User: How can a nanobody grip a site where helices run beside a strand, and where acidic, basic and hydrophobic side chains lie close together? The target is a stress protein from Paenibacillus.

Target sequence: MYEHLVLLKVKDSFTAEQREETVKKALAFKEEVPGILGISAGVIETENPQHKQGFALALRLTFEDKQACLHYDAHPAHQAFLKEVGPYIEEIIIADYPF

Starting nanobody: QVQLVESGGGLVQPGGSLRLSCAASGFTISSNVMSWVRQAPGEGFEWVSSILWNGVVIDGDSAKGRFTTSRDDAKNTLYLQMSNLQPEDTGVYYCATSKGYTIGGRYDSWGQGTQVTVSS

Structure prediction before any mutation:
């Protein structure tokens, strides 16, 4: 199995409603993209600012294998997501690992 | 050492076209977010467009419908095909990148810029 973890720091102009919509779109990947075994996504509620470091959204995708993760990166659903959300992203941290 | 060198700017009439190039060295452009940024005379910087590692192009408002961003990974070169140019497109055009993800934010590396002048 292969884990794909994502943290997003977004611009202040990206509203709370837009953030919730982004979470819903990410969760929909489960039905749109082959090879996703599990997904979670949410608005980050970490109270300590030193721990949060200004990051606002988190995504966790579990793939069948690394090849499924690579296919997701090029998949039209993921590309559409990047086109819509990308202009509002300030920073991304990605952790990919086999397990 | 990271270097970015823009070329292809010039003087054109309204409605004209230009193709800008950005030759990159010291890093692989296909592993980075690459951006076009412009500065009109007396103005701040305006983000024009970006291309992501997976080839996804994200256009700013000024680029939609008129400008096409692409890259040639074998030549490590970023392109901006501009069409239907208008006087408000006049400015210095830069290619830019950062070590991390950046669209419309702070960039760590910039080229020297290439001048685009749209005038009748």
């Amino acid at each position: 199995m292969y884990e794909h973890l994502v943290l997003l720091k977004v611009k202040d102009s990206f509203t709370a409603e837009q953030r919730e919509e982004t979470v819903k779109k990410a969760l929909a990947f489960k039905e749109e993209v082959p090879g996703i075994l599990g997904i979670s996504a949410g608005v980050i509620e970490t109270e300590n600012p030193q721990h949060k470091q200004g990051f606002a959204l988190a995504l966790r995708l579990t793939f069948e294998d690394k090849q499924a993760c690579l296919h997701y990166d090029a998949h039209p659903a993921h590309q559409a997501f990047l086109k819509e959300v990308g202009p509002y992203i300030e920073e991304i941290i990605i952790a990919d690992y086999p397990f | 050492q990271v270097q970015l060198v823009e070329s292809g700017g010039g003087l054109v009439q309204p409605g004209g076209s230009l193709r800008l190039s950005c030759a990159a060295s010291g890093f692989t452009i296909s592993s980075n977010v690459m951006s076009w940024v412009r500065q009109a005379p007396g103005e701040g910087f305006e983000w024009v467009s970006s291309i992501l590692w997976n080839g996804v192009v994200i256009d700013g408002d000024s680029a939609k419908g008129r400008f096409t961003t692409s890259r040639d990974d074998a030549k490590n070169t970023l392109y901006l095909q501009m069409s239907n140019l208008q006087p408000e497109d006049t400015g210095v055009y830069y290619c830019a990148t950062s070590k991390g993800y950046t669209i419309g934010g702070r960039y760590d590396s910039w080229g020297q810029g290439t001048q685009v002048t749209v005038s009748s």

Reply: It has to cover the nonpolar surface while finding partners for the polar groups it shields from water. The structures here are computed, not measured, so every effect on binding is a prediction too. Residues are numbered sequentially along each chain, not by an antibody scheme.

At the start, most contacts come from the binder's CDR2 loop. W53 and N54 hydrogen-bond to target D73, and the V57 backbone bonds to target K83. L52, V56 and I58 together cover the target's helical residues Q79, L82, K83, G86 and P87. From CDR3, Y101 lies against target G86, I89 and I92.

User: What does N54R do in the binder's CDR2?

Reply: N54R is predicted to be strongly deleterious. The asparagine hydrogen-bonds to the backbone of target D73, whereas the mutant has no reliable bound arrangement. Arginine might seem a natural partner for an aspartate, but it is probably too long to reproduce this close contact. N54 stays.

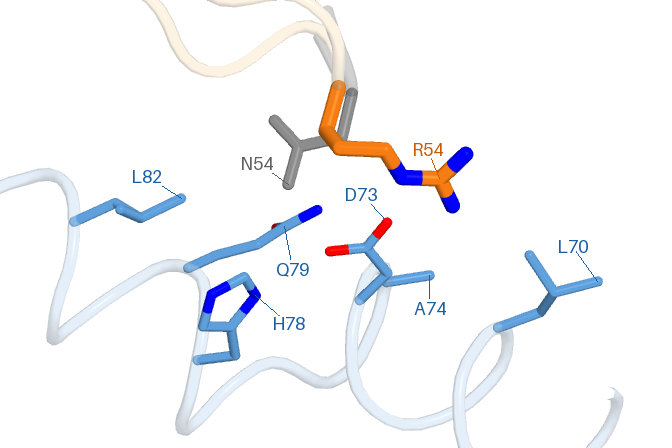
Binder mutation N54R is shown with the old side chain in gray, the new one in orange and target residues, including D73, H78 and L82, in blue. The close-ups each come from a single predicted structure, whose polar contacts are dashed; a bond that most other predictions lack is treated as absent in the text.

User: What about V56I in CDR2 together with Y101F in CDR3?

Reply: The pair is predicted to be harmful and is not kept. I56 touches target Q79 and K83 as valine does. F101 trades the tyrosine's packing and its hydrogen bond to the backbone of target G86 for a backbone bond with target I92. The binder also loses the bonds from N54 to target D73 and from V57 to target K83. Either the added bulk or the missing hydroxyl could be responsible.

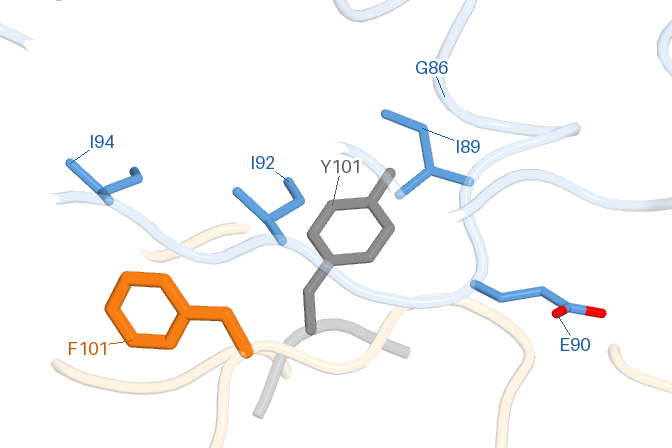
Binder mutation Y101F is shown beside target G86, I89 and I92.

User: What happens with I58V in CDR2?

Reply: I58V is predicted to be neutral. The shorter side chain still rests on target G86 and P87, though it no longer reaches K83. Framework W47 now meets target P87, and W53 meets target I94. Y101 gives up its bond to target G86 and its contact with I89 but pairs with the backbone of target I92. These changes seem to balance, and the starting sequence remains the best design so far.

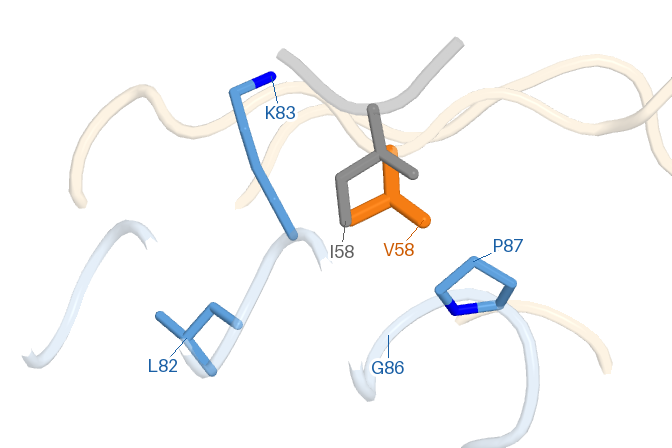
Binder mutation I58V appears with target L82, K83, G86 and P87.

User: And V56N, in the same loop?

Reply: This mutant is predicted to be very harmful, so valine stays. V56 sits against target Q79 and K83, and with asparagine there is no convincing model of the complex. Both target residues have polar tips on hydrocarbon stems, which plausibly suit a nonpolar neighbor better than an amide that must shed water.

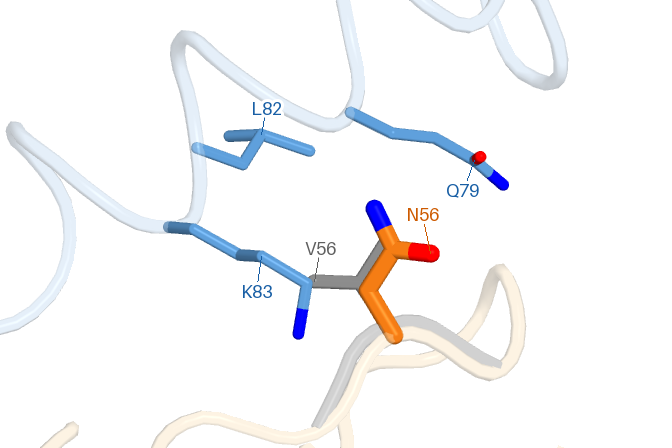
Binder mutation V56N is laid onto the earlier design's pose beside target Q79, L82 and K83.

User: How does N54I fare when combined with Y101H?

Reply: Together they are predicted to be deleterious, and neither carries forward. I54 touches target D73, but its side chain cannot hydrogen-bond, and W53 loses its own bond to that residue. H101 only grazes target E91 and I92, in place of the tyrosine's broader contact. New packing by binder W47, W53 and I103 apparently fails to compensate, though the cost cannot be assigned to one mutation.

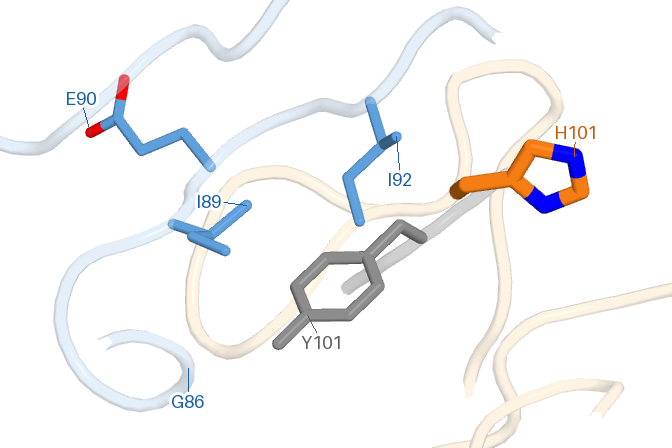
Binder mutation Y101H is drawn near target G86, I89, E90 and I92.

User: What does G100R do in CDR3?

Reply: G100R is predicted to be beneficial, making this the best design so far. Glycine has no consistent target contact, while arginine reaches E91 on the target's strand and forms a salt bridge. W47 also gains contact with target P87, and W53 with target I94. Y101 pairs with the backbone of target I92, losing its bond to G86 and some packing. Much of that rearrangement also occurs in the neutral I58V mutant, so the salt bridge is the likeliest source of the gain.

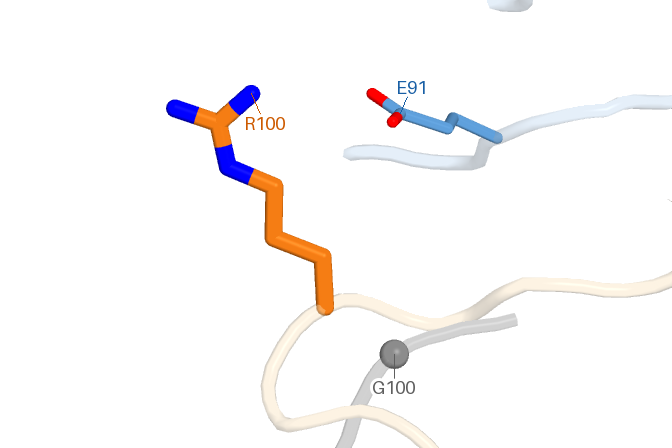
Binder mutation G100R is shown with target E91.

User: With R100 in place, what is the effect of I58V?

Reply: It is again predicted to be harmless, with no real gain. Both side chains lie on target G86 and P87, suggesting that isoleucine's extra carbon matters little here. The design keeps I58.

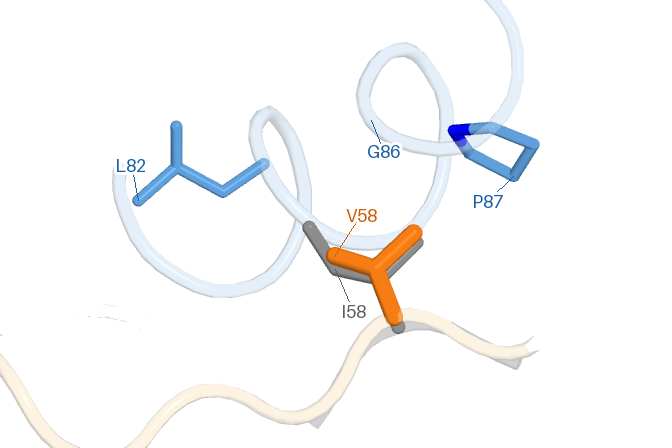
Binder mutation I58V is drawn beside target L82, G86 and P87.

User: What about the adjacent CDR2 mutations V56E and V57Y?

Reply: That combination is predicted to be severely deleterious and is dropped. In the best design so far, V56 nestles against target Q79, L82 and K83, and the V57 backbone bonds to K83. The mutant cannot be placed on the target with confidence. Burying a charge beside target L82 may cost more than the nearby lysine repays, although the bulky tyrosine could also interfere.

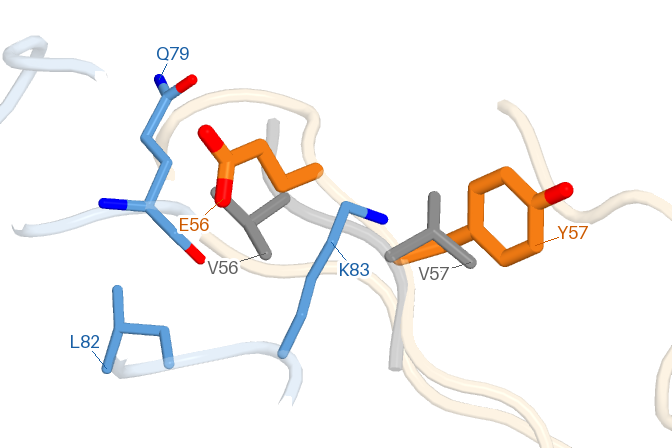
Binder mutations V56E and V57Y are overlaid on the earlier design's pose with target Q79, L82 and K83.

User: And V56A in CDR2 with G104F in CDR3?

Reply: This mutant is predicted to be very harmful, so both mutations are left behind. It yields no dependable complex. Alanine would remove much of the valine's contact with the target helix, and a large ring might disturb the backbone hydrogen bond between G104 and target I89. The two effects cannot be separated.

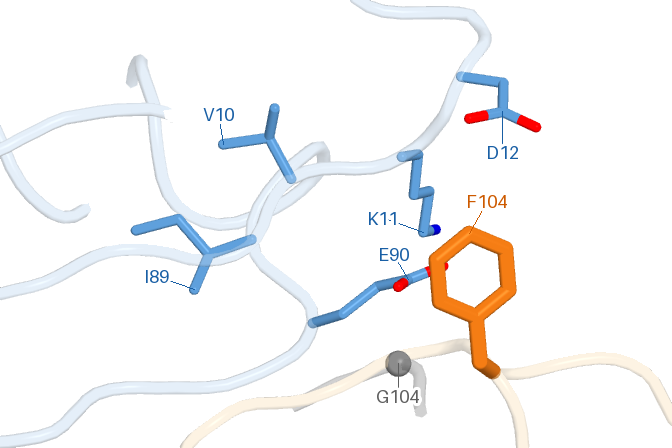
Binder mutation G104F is laid onto the earlier design's pose near target K11, I89 and E90.

User: What comes of N32S in CDR1 plus S98A in CDR3?

Reply: The pair is predicted to be helpful, and both join R100 in the best design so far. Neither position touches the target consistently before or after, so the contacts do not explain the gain. An effect on loop shape is possible, from either mutation or both.

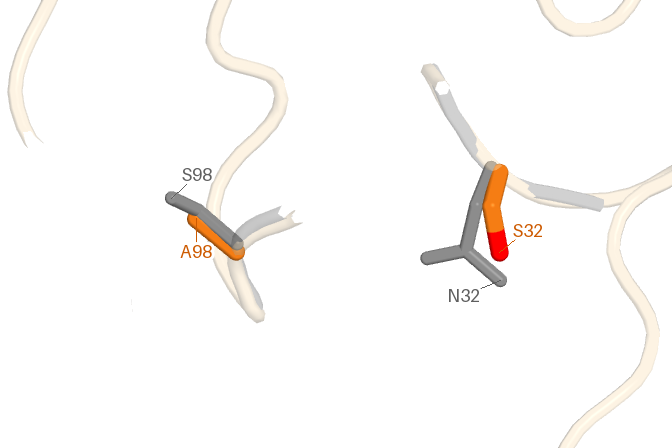
Binder mutations N32S and S98A are shown with no target residue close enough to draw.

User: How about T102E in CDR3?

Reply: T102E is predicted to be strongly deleterious, and threonine stays. T102 only brushes target E90 and E91, while glutamate makes no lasting contact and the binder shifts position. Y101 returns to target G86 and I89, but W47 leaves target P87, W53 leaves target I94, and N54 loses a bond to target D73. Repulsion from the two target glutamates is a reasonable explanation: even a lightly touching position can be sensitive to charge.

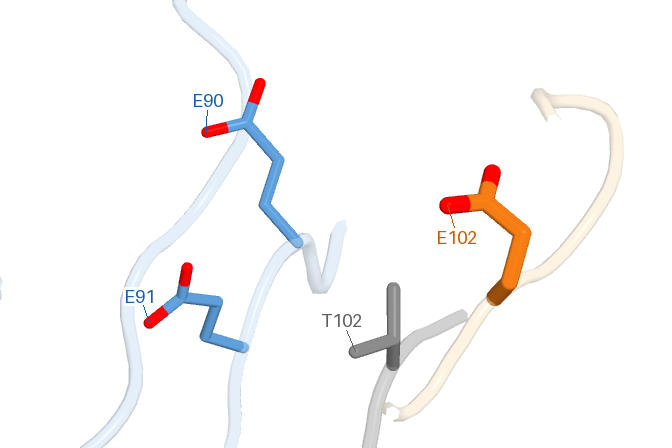
Binder mutation T102E appears beside target E90 and E91.

User: What does G104T do in that loop?

Reply: G104T is predicted to be beneficial and enters the best design so far. By this stage G104 only skims target I89 and E90. Threonine rests against target K11 and P87 and hydrogen-bonds to the backbone of target I89 through both its own backbone and its side chain. Nearby, I103 gains contact with target G86 and G105 pairs with the backbone of target E90, although R100 loses packing against target E91 and I93. A small, branched side chain with a hydroxyl probably helps hold the loop along the target's strand.

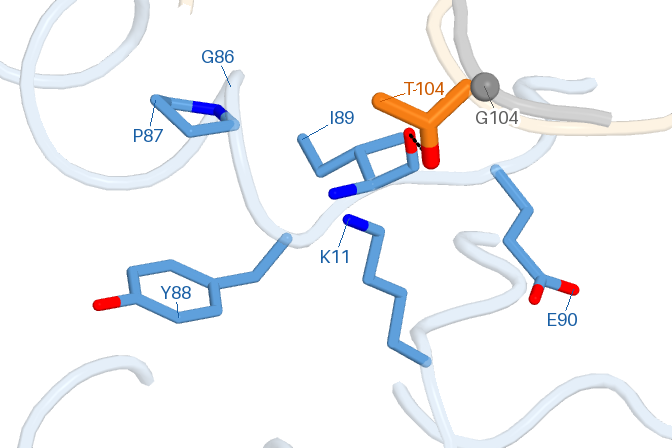
Binder mutation G104T is shown among target K11, P87, I89 and E90.

User: What about D59E in CDR2 with G105S in CDR3?

Reply: These are predicted to be very harmful together and are not adopted. Binder residue 59 has only a glancing contact with target P87 either way. S105 loses the glycine's backbone bond with target E90, and I103 moves from target G86 to I92. Glycine may permit a backbone shape that serine resists, but D59E cannot be ruled out.

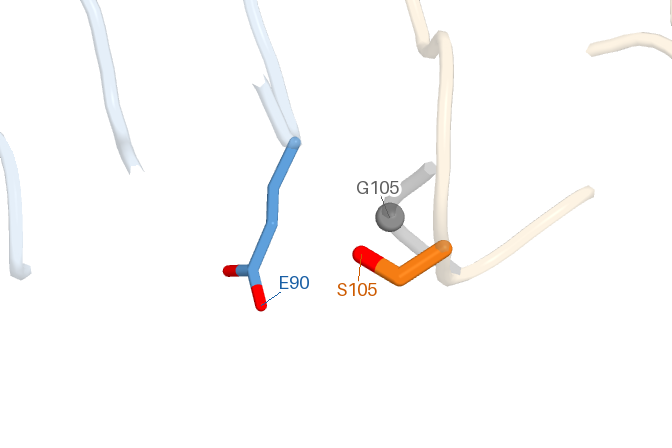
Binder mutation G105S is drawn next to target E90.

User: How does Y101N fare in CDR3?

Reply: Y101N is predicted to be neutral, and the design retains tyrosine. Asparagine loses the contact with target I94 but preserves both the backbone bond and the packing with target I92. In this design, the backbone pairing appears to matter more than the aromatic ring.

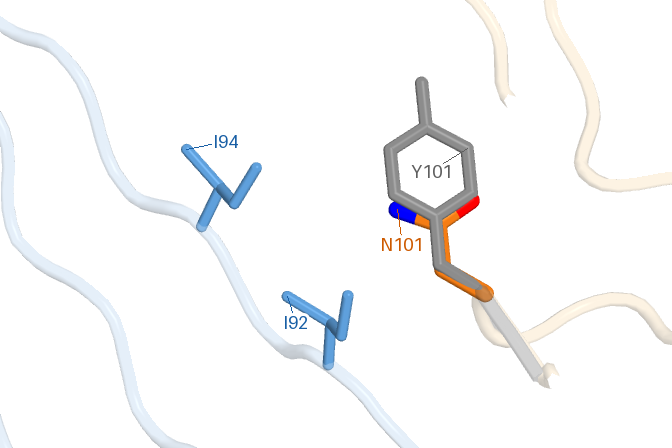
Binder mutation Y101N is shown with target I92 and I94.

User: And L52S with N54G in CDR2?

Reply: The double mutant is predicted to be severely deleterious and is set aside. L52 covers target L82, while N54 now rests on target D73 and bonds to both its backbone and its side chain. With the smaller residues, no credible bound arrangement emerges. Losing the hydrophobic contact, the hydrogen bonds or both could account for that.

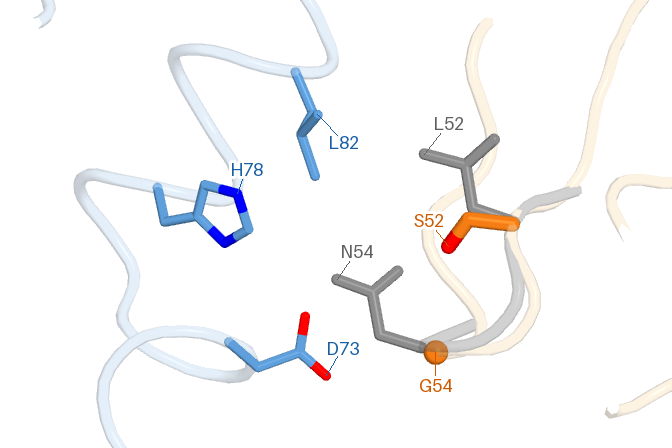
Binder mutations L52S and N54G are overlaid on the earlier design's pose near target D73, H78 and L82.

User: What does N54D do by itself?

Reply: N54D is predicted to be very harmful, so asparagine remains. The close fit against target D73 gives way to a complex too uncertain to interpret. Aspartate is nearly the same size, but its side chain cannot donate a hydrogen bond and would put a negative charge beside another. Taken with N54R, this suggests a need for a compact hydrogen-bond donor.

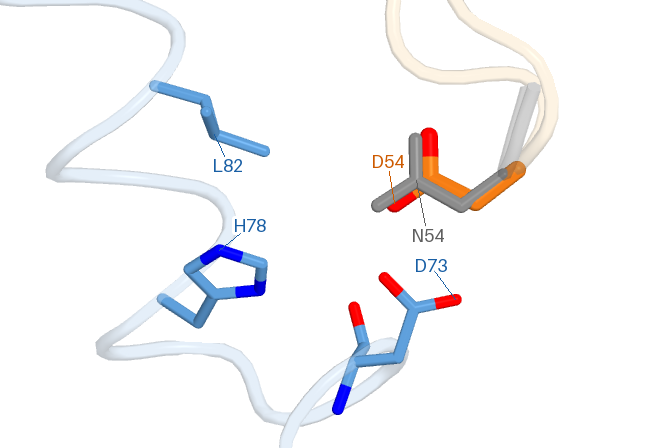
Binder mutation N54D is laid onto the earlier design's pose beside target D73, H78 and L82.

User: Which design is best overall?

Reply: The one carrying N32S, S98A, G100R and G104T. It is predicted to be far better than the start, and its interface is modeled with confidence.

Final sequence: QVQLVESGGGLVQPGGSLRLSCAASGFTISSSVMSWVRQAPGEGFEWVSSILWNGVVIDGDSAKGRFTTSRDDAKNTLYLQMSNLQPEDTGVYYCATAKRYTITGRYDSWGQGTQVTVSS

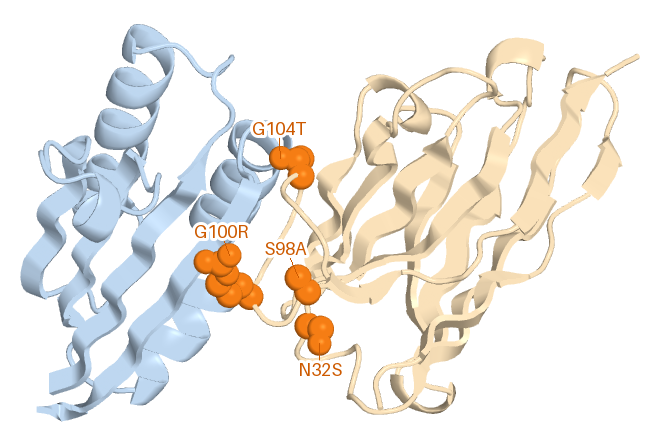
The whole final complex shows the target in pale blue and the binder in pale orange, with side chains that differ from the start as orange spheres.

User: So what does this target want from a binder?

Reply: Against the target's helices, the predictions favor hydrogen-bond donors for D73, supplied by binder W53 and especially the small, neutral N54. They also favor nonpolar side chains at binder positions 52, 56 and 58, covering the surface around target L82, K83, G86 and P87. Valine suits position 56, and isoleucine or valine serves at 58.

Along the target's strand, they favor an arginine at binder position 100 for target E91, and a CDR3 backbone that pairs with target I89, E90 and I92. Threonine at binder position 104 adds packing and hydrogen bonding, and with it in place, position 101 accepts tyrosine or asparagine. Binder S32 and A98 are favored as a pair, for reasons the contacts do not reveal.

In the binder, the predictions argue against either charge at position 54, a polar residue at 56 and an acidic residue at 102. Less certainly, because these mutations come only in pairs, they also discourage shrinking L52 or V56, placing a large ring at 104 and replacing G105.